Our target is a bacterial carrier domain-containing protein: MTAPSADILRNDVDEIIRRIRPDFKGEIKDADRLREDIGLDSLHAMELLSAVTEKYELDVDIEEVQEVKTVGDVVNFLTTTMG

We start from this antibody Fv, numbered sequentially along each chain: VH: EVQLVESGGGLVQPGGSLRLSCAASGFTRPVRSIHWVRQAPGKGLEWVAYINLNKGKTSYADSVKGRFTISADTSKNTAYLQMNSLRAEDTAVYYCARFVLIGRGPTLVHYWGQGTLVTVSS VL: DIQMTQSPSSLSASVGDRVTITCRASQSVDYLLAWYQQKPGKAPKLLIYSAISLQSGVPSRFSGSRSGTDFTLTISSLQPEDFATYYCQQFDSLPYTFGQGTKVEIK

Predicted complex (target, then binder):
């Protein structure tokens, strides 16, 4: 069993967010909403989820994507999907 | 080598029952959701039902609610559509499908079976 | 439920024509819309996902666009193999509803 820790997953998510939104300057927090606080439109959000699922080679049902709203939700989604 | 295979279609009289199966194989992780979509001869696509195999959540189109029941056997990666009180308007090719993001590239992939024909006729 | 109103229901066009098919959603579906091509006797084939993104292996003459709740599939130069029926499908919320379909006939 080699699932990454939540801290490792969070660092990976942060790196991808900064790549998608290089102009975002503040601290990224678990409670930050992807759309309203980070400023990801739906295409950016799709790009984020594509990048994280590619990194961990996950096949993700589209229903699961619809309930991911915050940075913390992305990490929880990854933890649950890989656990 | 990823496949969804439907089975169980056939000819049935109005008021009768039929059970369809959707067997999933070749996926690297256990299948978590299955959708059923149908298409009456010469008509468009109609979404029918959904099951989340992990959480047991189900959803149905109004046109089949109360008559159709979707279920699953997770040990076999198989979903079932139990169709009761069948009507002529239920005549269709029934497809099972998965709608997934593939983690090997920025693509959305739709897996569809080949379809199984259900004919409801006297 | 979100209704997807697709138009036209059918059209005839010549090889080389530009073809435009539209879907209107009854409420916002953001970019969560796909376009399919279906040929007789076959399951649908995905062309466009996320409203505007071309699926791998699909010819570049196909494109998608969005303006609010209006979505457009465009075939820039119709080919003989594009004779088919086209559907949109929204993925914003269950039930994942389809448009009624557009049959494209060559000539």
């Amino acid at each position: 069993m080699t699932a990454p820790s939540a801290d490792i997953l969070r660092n990976d998510v942060d790196e991808i967010i900064r790549r998608i939104r290089p102009d975002f300057k503040g601290e990224i927090k678990d409670a930050d909403r992807l759309r309203e606080d980070i400023g990801l439109d739906s295409l950016h959000a799709m790009e984020l989820l594509s990048a994280v699922t590619e990194k961990y080679e996950l096949d993700v049902d589209i229903e699961e994507v619809q309930e991911v709203k915050t940075v913390g939700d992305v990490v929880n989604f990854l933890t649950t999907t890989m656990g | 080598e990823v496949q969804l295979v439907e089975s169980g279609g056939g000819l049935v009289q109005p008021g009768g029952s039929l059970r369809l199966s959707c067997a999933a194989s070749g996926f690297t992780r256990p299948v978590r959701s299955i959708h059923w979509v149908r298409q009456a001869p010469g008509k468009g696509l109609e979404w029918v039902a959904y099951i989340n195999l992990n959480k047991g959540k189900t959803s149905y189109a109004d046109s089949v609610k109360g008559r159709f029941t979707i279920s699953a056997d997770t040990s076999k990666n198989t979903a079932y559509l139990q169709m009761n009180s069948l009507r002529a308007e239920d005549t269709a090719v029934y497809y099972c499908a998965r709608f997934v993001l593939i983690g090997r590239g920025p693509t959305l992939v739709h897996y569809w079976g080949q379809g199984t024909l259900v004919t409801v006729s006297s | 439920d979100i209704q997807m109103t697709q138009s036209p229901s059918s059209l005839s066009a010549s090889v080389g024509d530009r073809v435009t098919i539209t879907c209107r959603a009854s409420q916002s579906v953001d970019y969560l819309l796909a376009w399919y091509q279906q040929k007789p006797g076959k399951a649908p084939k995905l062309l466009i996902y996320s409203a505007i993104s071309l699926q791998s292996g699909v010819p570049s003459r196909f494109s998608g666009s969005r303006s609010g709740t209006d979505f457009t599939l465009t075939i820039s130069s119709l080919q003989p193999e594009d004779f088919a029926t086209y559907y949109c499908q929204q993925f914003d919320s269950l039930p994942y509803t389809f448009g009624q379909g557009t049959k494209v006939e060559i000539k």

The structures are modeled rather than measured, so every effect on binding is a prediction.

We begin with VH R32→V + VH R104→L + VL Y31→W, which ranks worse than the start. VH R32 forms a salt bridge with target E64 and a hydrogen bond to the backbone of target D59; valine can make neither. VH L104 gains packing against target E54, and VL W31 stays against target L43. Losing the arginine's bonds may outweigh the gains, though the three changes cannot be separated.

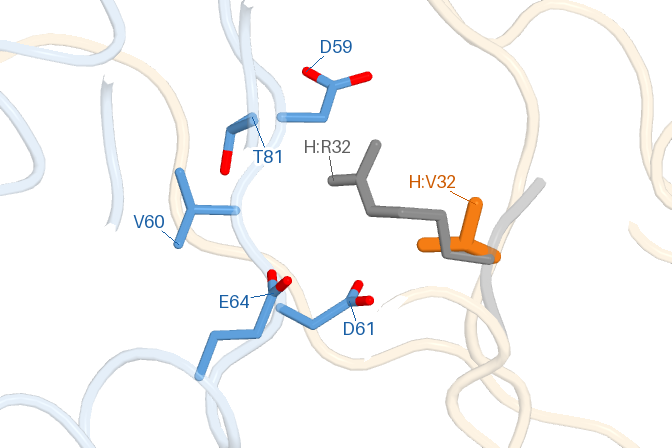
VH R32→V beside target D59, D61 and E64, with the old side chain gray, the new one orange and target residues blue. Throughout, dashed lines are the polar contacts of just the one model drawn; the discussion ignores those that don't recur across predictions.

The mutant VH H35→Y + VH T107→I also ranks worse than the start. The histidine's hydrogen bond to target E63 disappears, although VH Y50 picks one up, and VH S33 loses its backbone bond to target D61. Neither new side chain keeps hold of the target. Perhaps tyrosine is too bulky for the histidine's place.

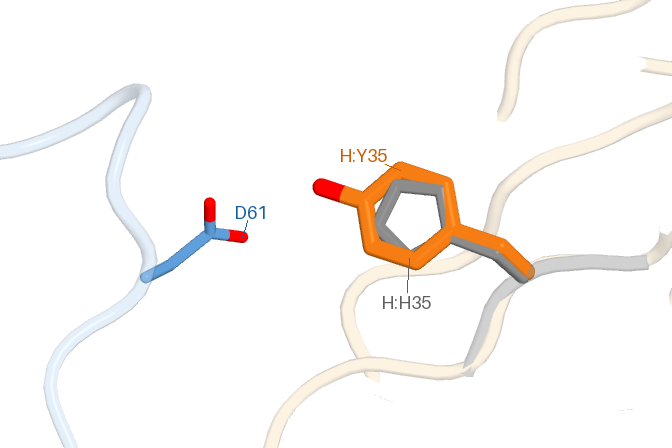
VH H35→Y near target D61, with the old binder superimposed on the new pose.

With VH R32→N + VH I102→G, the ranking hardly moves, and the start remains the running best. Asparagine gives up the arginine's links to target D59 and E64, while VH position 102 only grazes the target either way. The contacts do not explain why this loss is tolerated.

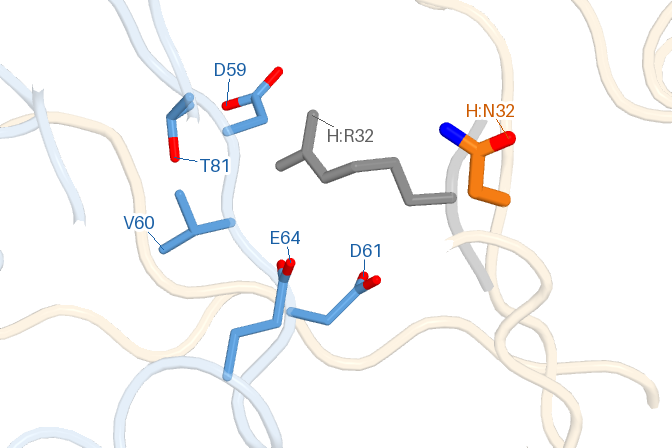
VH R32→N beside target D59, D61 and E64.

Next, VH R98→Y + VL L32→Q + VL S50→L ranks about level with the start and is not kept. Tyrosine forfeits the salt bridge to target D61, and glutamine makes only glancing contact. The new leucine, however, settles against target L43 and M46, both hydrophobic. Added packing may be offsetting a lost charge pair.

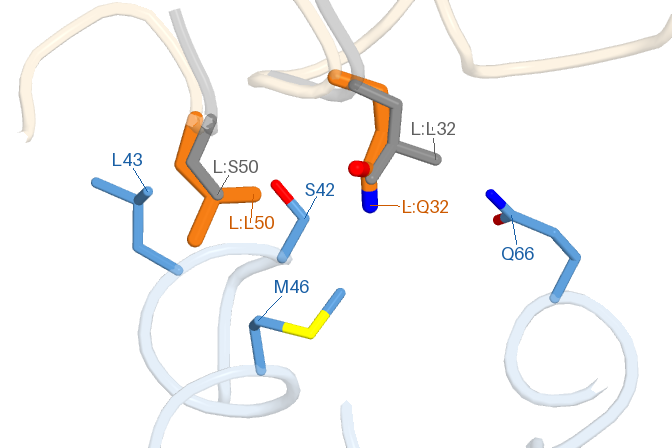
VL L32→Q + VL S50→L near target S42, L43, M46 and Q66.

Try VH G105→K + VL F91→Y, and the design ranks worse. VL F91 lies against target I62 and bonds to target Q66 through its backbone. Here tyrosine does neither, and VH L108 also comes away from target I62. The lysine finds no lasting partner, so a positive charge does not automatically pair up on an acidic surface.

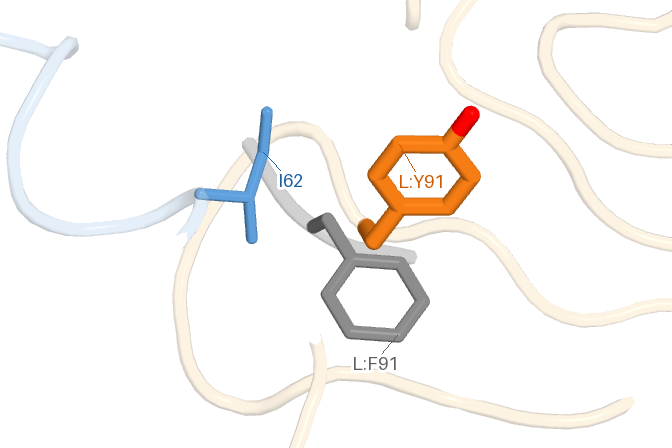
VL F91→Y beside target I62.

Now VH S33→G + VL L32→D ranks better and becomes the running best. Glycine drops the serine's side-chain bond to target D61 but retains the backbone one. In CDR-L1, aspartate replaces a scarcely engaged leucine and hydrogen-bonds to target S42. Packing also appears between VH H35 and target E63, and between VL Y31 and target D41. A closer fit, the new bond, or both could be responsible.

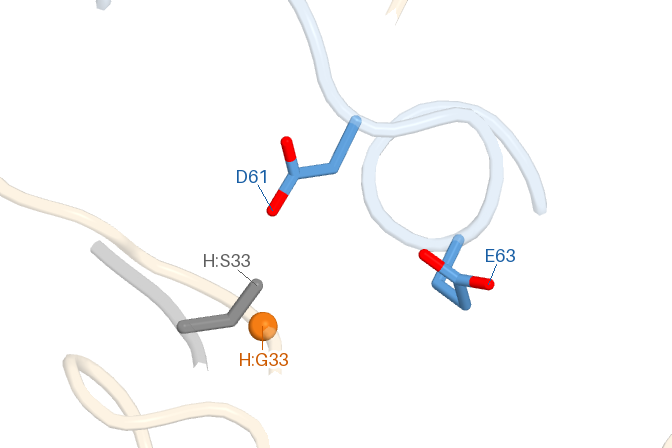
VH S33→G beside target D61 and E63.

On that background, VH R29→D + VH L101→Y ranks worse. Tyrosine extends the leucine's hydrophobic contacts to target I62 and V65. But VH position 29 loses its bond to the backbone of target T81 and brings a negative charge close to target D59, while VL D32 lets go of target S42. These costs plausibly outweigh the broader packing.

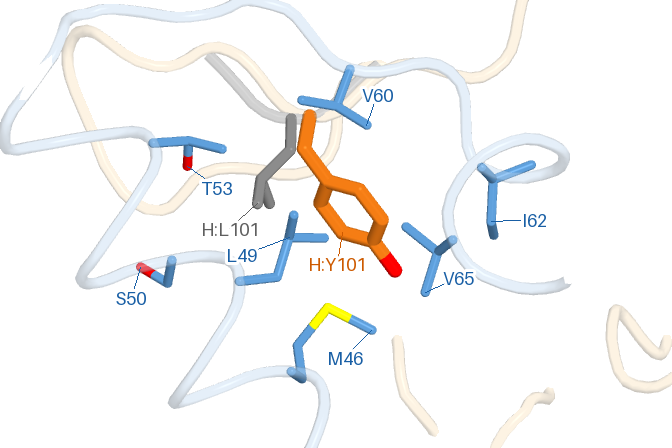
VH L101→Y among target M46, L49, I62 and V65.

The pair VH R32→A + VL D30→E ranks worse than the running best. Glutamate preserves the aspartate's salt bridge to target R35 and its bonds to target S42. Alanine still touches target E64 but cannot pair with its charge, and CDR-H3 loses some packing on target D59 and V60. That makes the VH change the likelier cause.

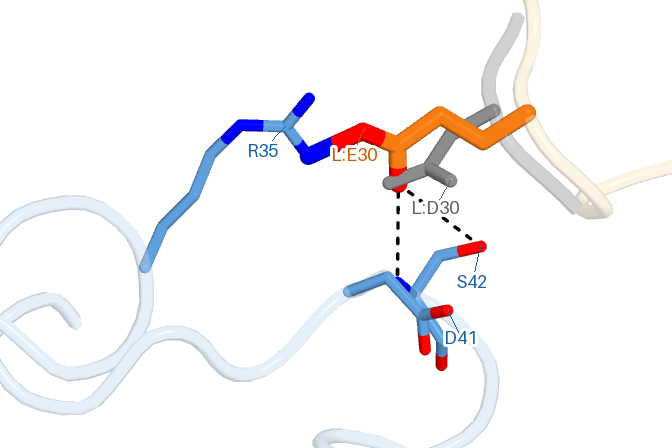
VL D30→E beside target R35, D41 and S42.

For VH G33→D + VH L108→P, the ranking is far worse. The model cannot place the binder reliably, so there are no new contacts to read. We can only suspect that aspartate is repelled by target D61, which the glycine's backbone engages, or that proline distorts CDR-H3.

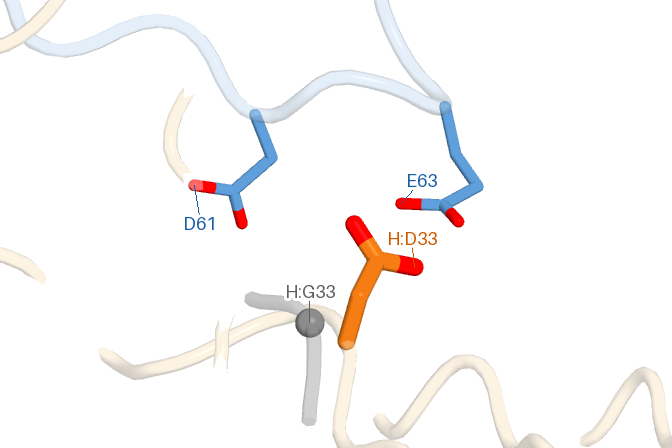
VH G33→D near target D61 and E63.

In CDR-L1, VL D30→I + VL D32→Y ranks far worse too, again without a dependable binding arrangement. In the running best, both aspartates hydrogen-bond to target S42, and VL D30 pairs with target R35. Bulkier, uncharged side chains probably suit this polar patch poorly.

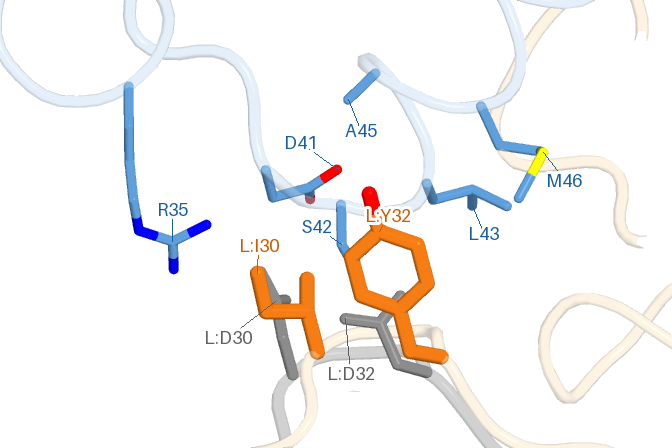
VL D30→I + VL D32→Y superimposed on the earlier pose, near target R35, D41 and S42.

Take VH T28→V + VH G33→R + VL D32→S: it ranks far worse. The arginine looks attractive, forming salt bridges with target D61 and E64, and the valine stays peripheral. Yet the binder loses packing on target D59 and E63, and serine fails to keep the bond to target S42. The large side chain may disturb its neighbors' fit; new salt bridges alone do not guarantee improvement.

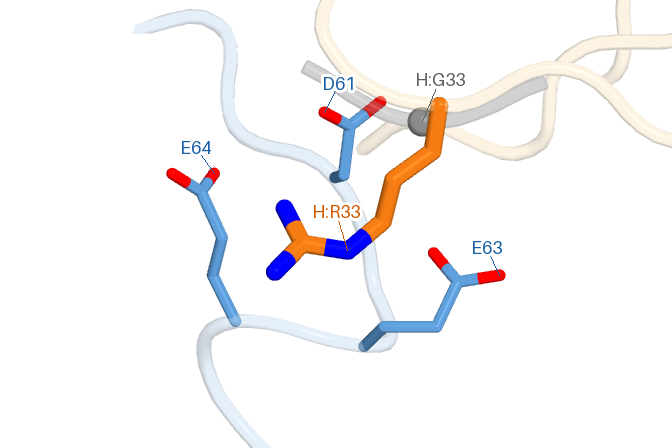
VH G33→R beside target D61, E63 and E64.

Combining VH Y50→G + VH G103→F gives a mutant that ranks worse. Removing the tyrosine ring removes its packing against target E63. Phenylalanine reaches target E54, but the glycine's main-chain hydrogen bond with target L58 is gone. Either loss could matter.

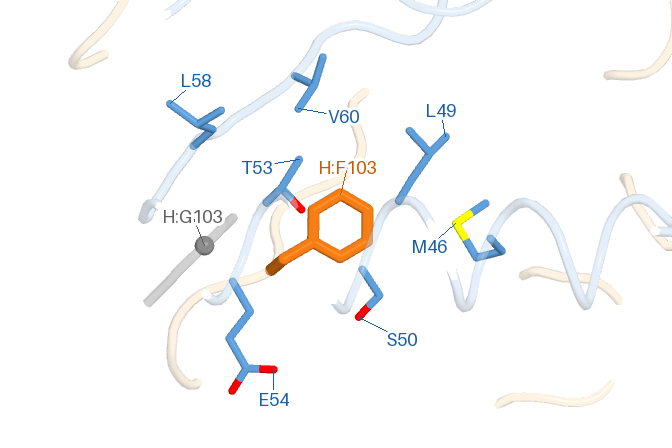
VH G103→F near target T53, E54 and L58.

The triple mutant VH N52→S + VH I102→E + VH T107→I ranks better, and all three changes carry forward. The contacts offer little explanation. VH position 52 has no stable partner before or after, and VH I107 merely brushes target S50. VH E102 rests against target D59 as isoleucine does, despite bringing like charges together.

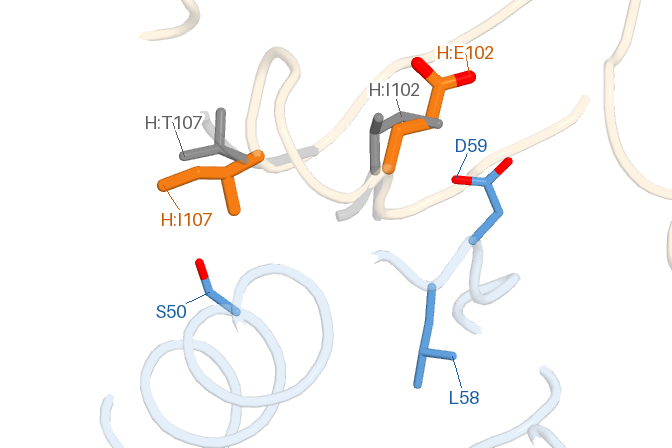
VH I102→E + VH T107→I near target S50, L58 and D59.

Against this new running best, VH R32→N + VH E102→D ranks worse. Asparagine again surrenders the bonds to target D59 and E64. The shorter aspartate stays near the charge of target D59 but no longer packs against it. Since the same asparagine is tolerated in an earlier mutant, the aspartate or the altered background may make the difference.

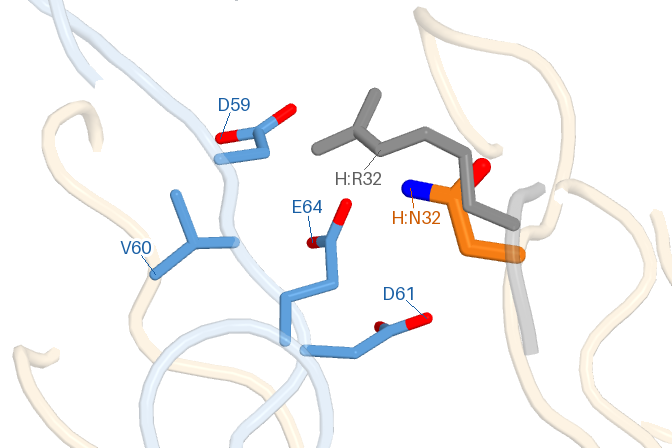
VH R32→N near target D59, V60, D61 and E64.

Then comes VH V100→I + VH R104→K + VL D32→G, which ranks far worse. Isoleucine adds contact with target D61. Lysine, though still positive, loses the arginine's salt bridge to target E57, and glycine has no side chain to bond with target S42. Each mutant replacing VL D32 so far falls sharply, which suggests that it matters, although it never changes alone.

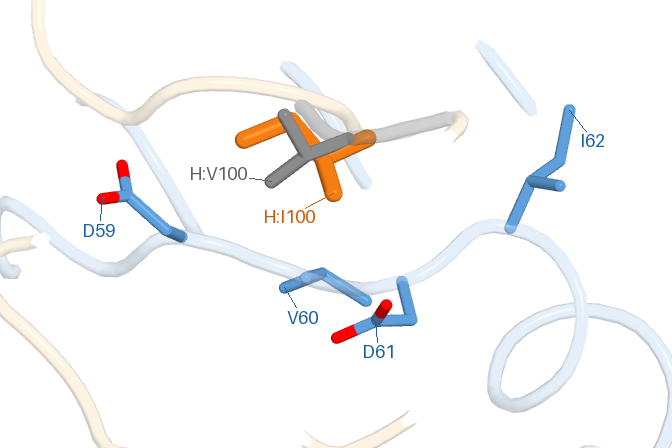
VH V100→I alongside target D59, V60, D61 and I62.

With VH E102→F + VL L94→S, the design ranks worse. Phenylalanine removes the like-charge pairing with target D59 but only skims the surface. Its neighbors lose contacts too: VH V100 with target V60, VH L101 with target L49, and VH G103 with the backbone of target L58. VL position 94 stays disengaged, so a disturbed CDR-H3 seems the likelier explanation.

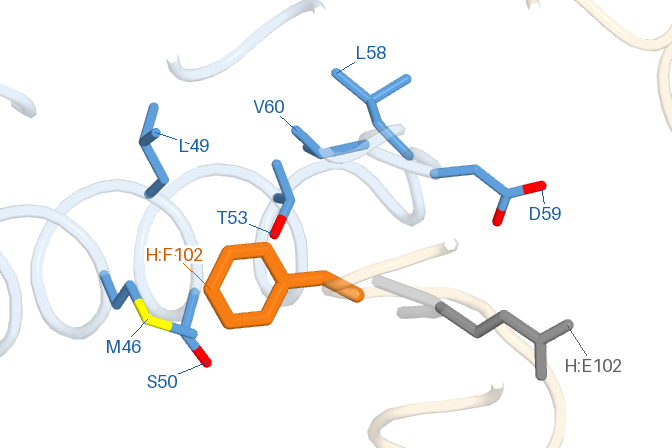
VH E102→F near target T53, L58, D59 and V60.

The mutant VH L101→I + VH H110→F ranks better and takes over as the running best. Isoleucine keeps the main-chain bond with target V60 and the packing on target M46 and L49, while trading target S50 for T53 and I62. VH I107 now lies against target M46 and S50. Better hydrophobic fit is a reasonable reading, though the phenylalanine, with no stable target contact, could help indirectly.

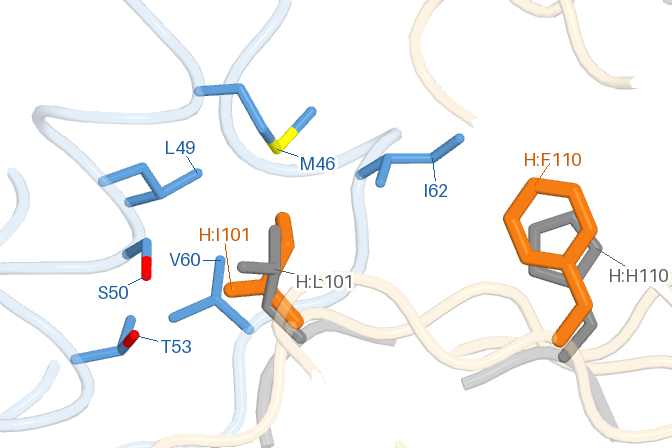
VH L101→I + VH H110→F, with target M46, L49, T53 and I62.

From there, VH I101→L + VL F91→Y ranks about the same and is not kept. Leucine covers much the same patch, exchanging target I62 for S50. This time tyrosine holds on to target I62 and adds a backbone bond to target Q66, so its earlier loss of contact appears to depend on context.

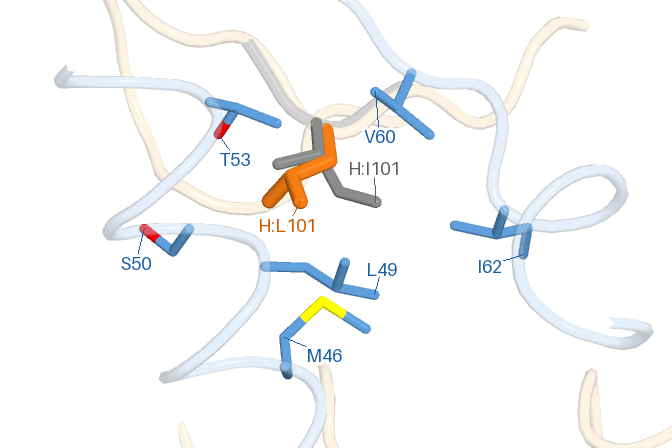
VH I101→L among target M46, L49, S50, T53 and I62.

The best design overall therefore carries VH S33→G + VH N52→S + VH L101→I + VH I102→E + VH T107→I + VH H110→F + VL L32→D. It ranks far better than the start, with moderate confidence in its predicted interface.

Its sequence is: VH: EVQLVESGGGLVQPGGSLRLSCAASGFTRPVRGIHWVRQAPGKGLEWVAYISLNKGKTSYADSVKGRFTISADTSKNTAYLQMNSLRAEDTAVYYCARFVIEGRGPILVFYWGQGTLVTVSS VL: DIQMTQSPSSLSASVGDRVTITCRASQSVDYDLAWYQQKPGKAPKLLIYSAISLQSGVPSRFSGSRSGTDFTLTISSLQPEDFATYYCQQFDSLPYTFGQGTKVEIK

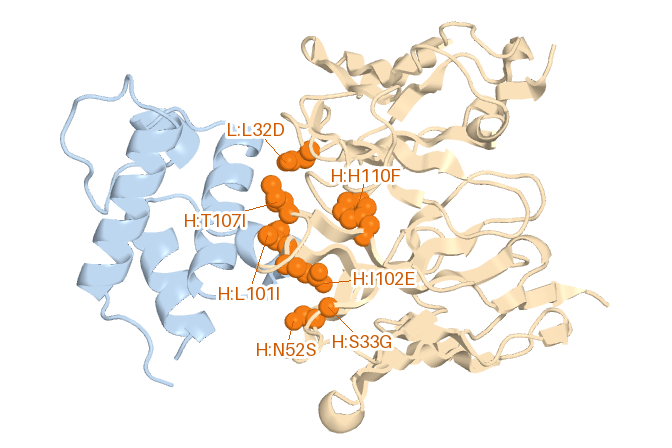
The final complex, with the target pale blue, the binder pale orange and side chains that differ from the start as orange spheres.

So what does this target want? The predictions favor a CDR-H3 whose backbone, at VH positions 99, 101 and 103, pairs with target I62, V60 and L58. Beside it, they favor aliphatic side chains, isoleucine or leucine at VH 101 and isoleucine at VH 107, against the helix bearing target M46. Aromatic rings at VH 50, VL 91 and VL 96 cover target I62 and E63.

Around that core, the favored design offers arginines at VH 32 and 98 to target E64 and D61, though each can be lost in some combinations. It has glycine at VH 33, histidine at VH 35 for target E63, and aspartates at VL 30 and 32 for the patch formed by target R35 and S42.

The predictions argue against bulk or charge at VH 33, stripping the CDR-L1 aspartates, and large rings at VH 101 to 103. Because the changes always come in groups, each of these preferences remains an inference.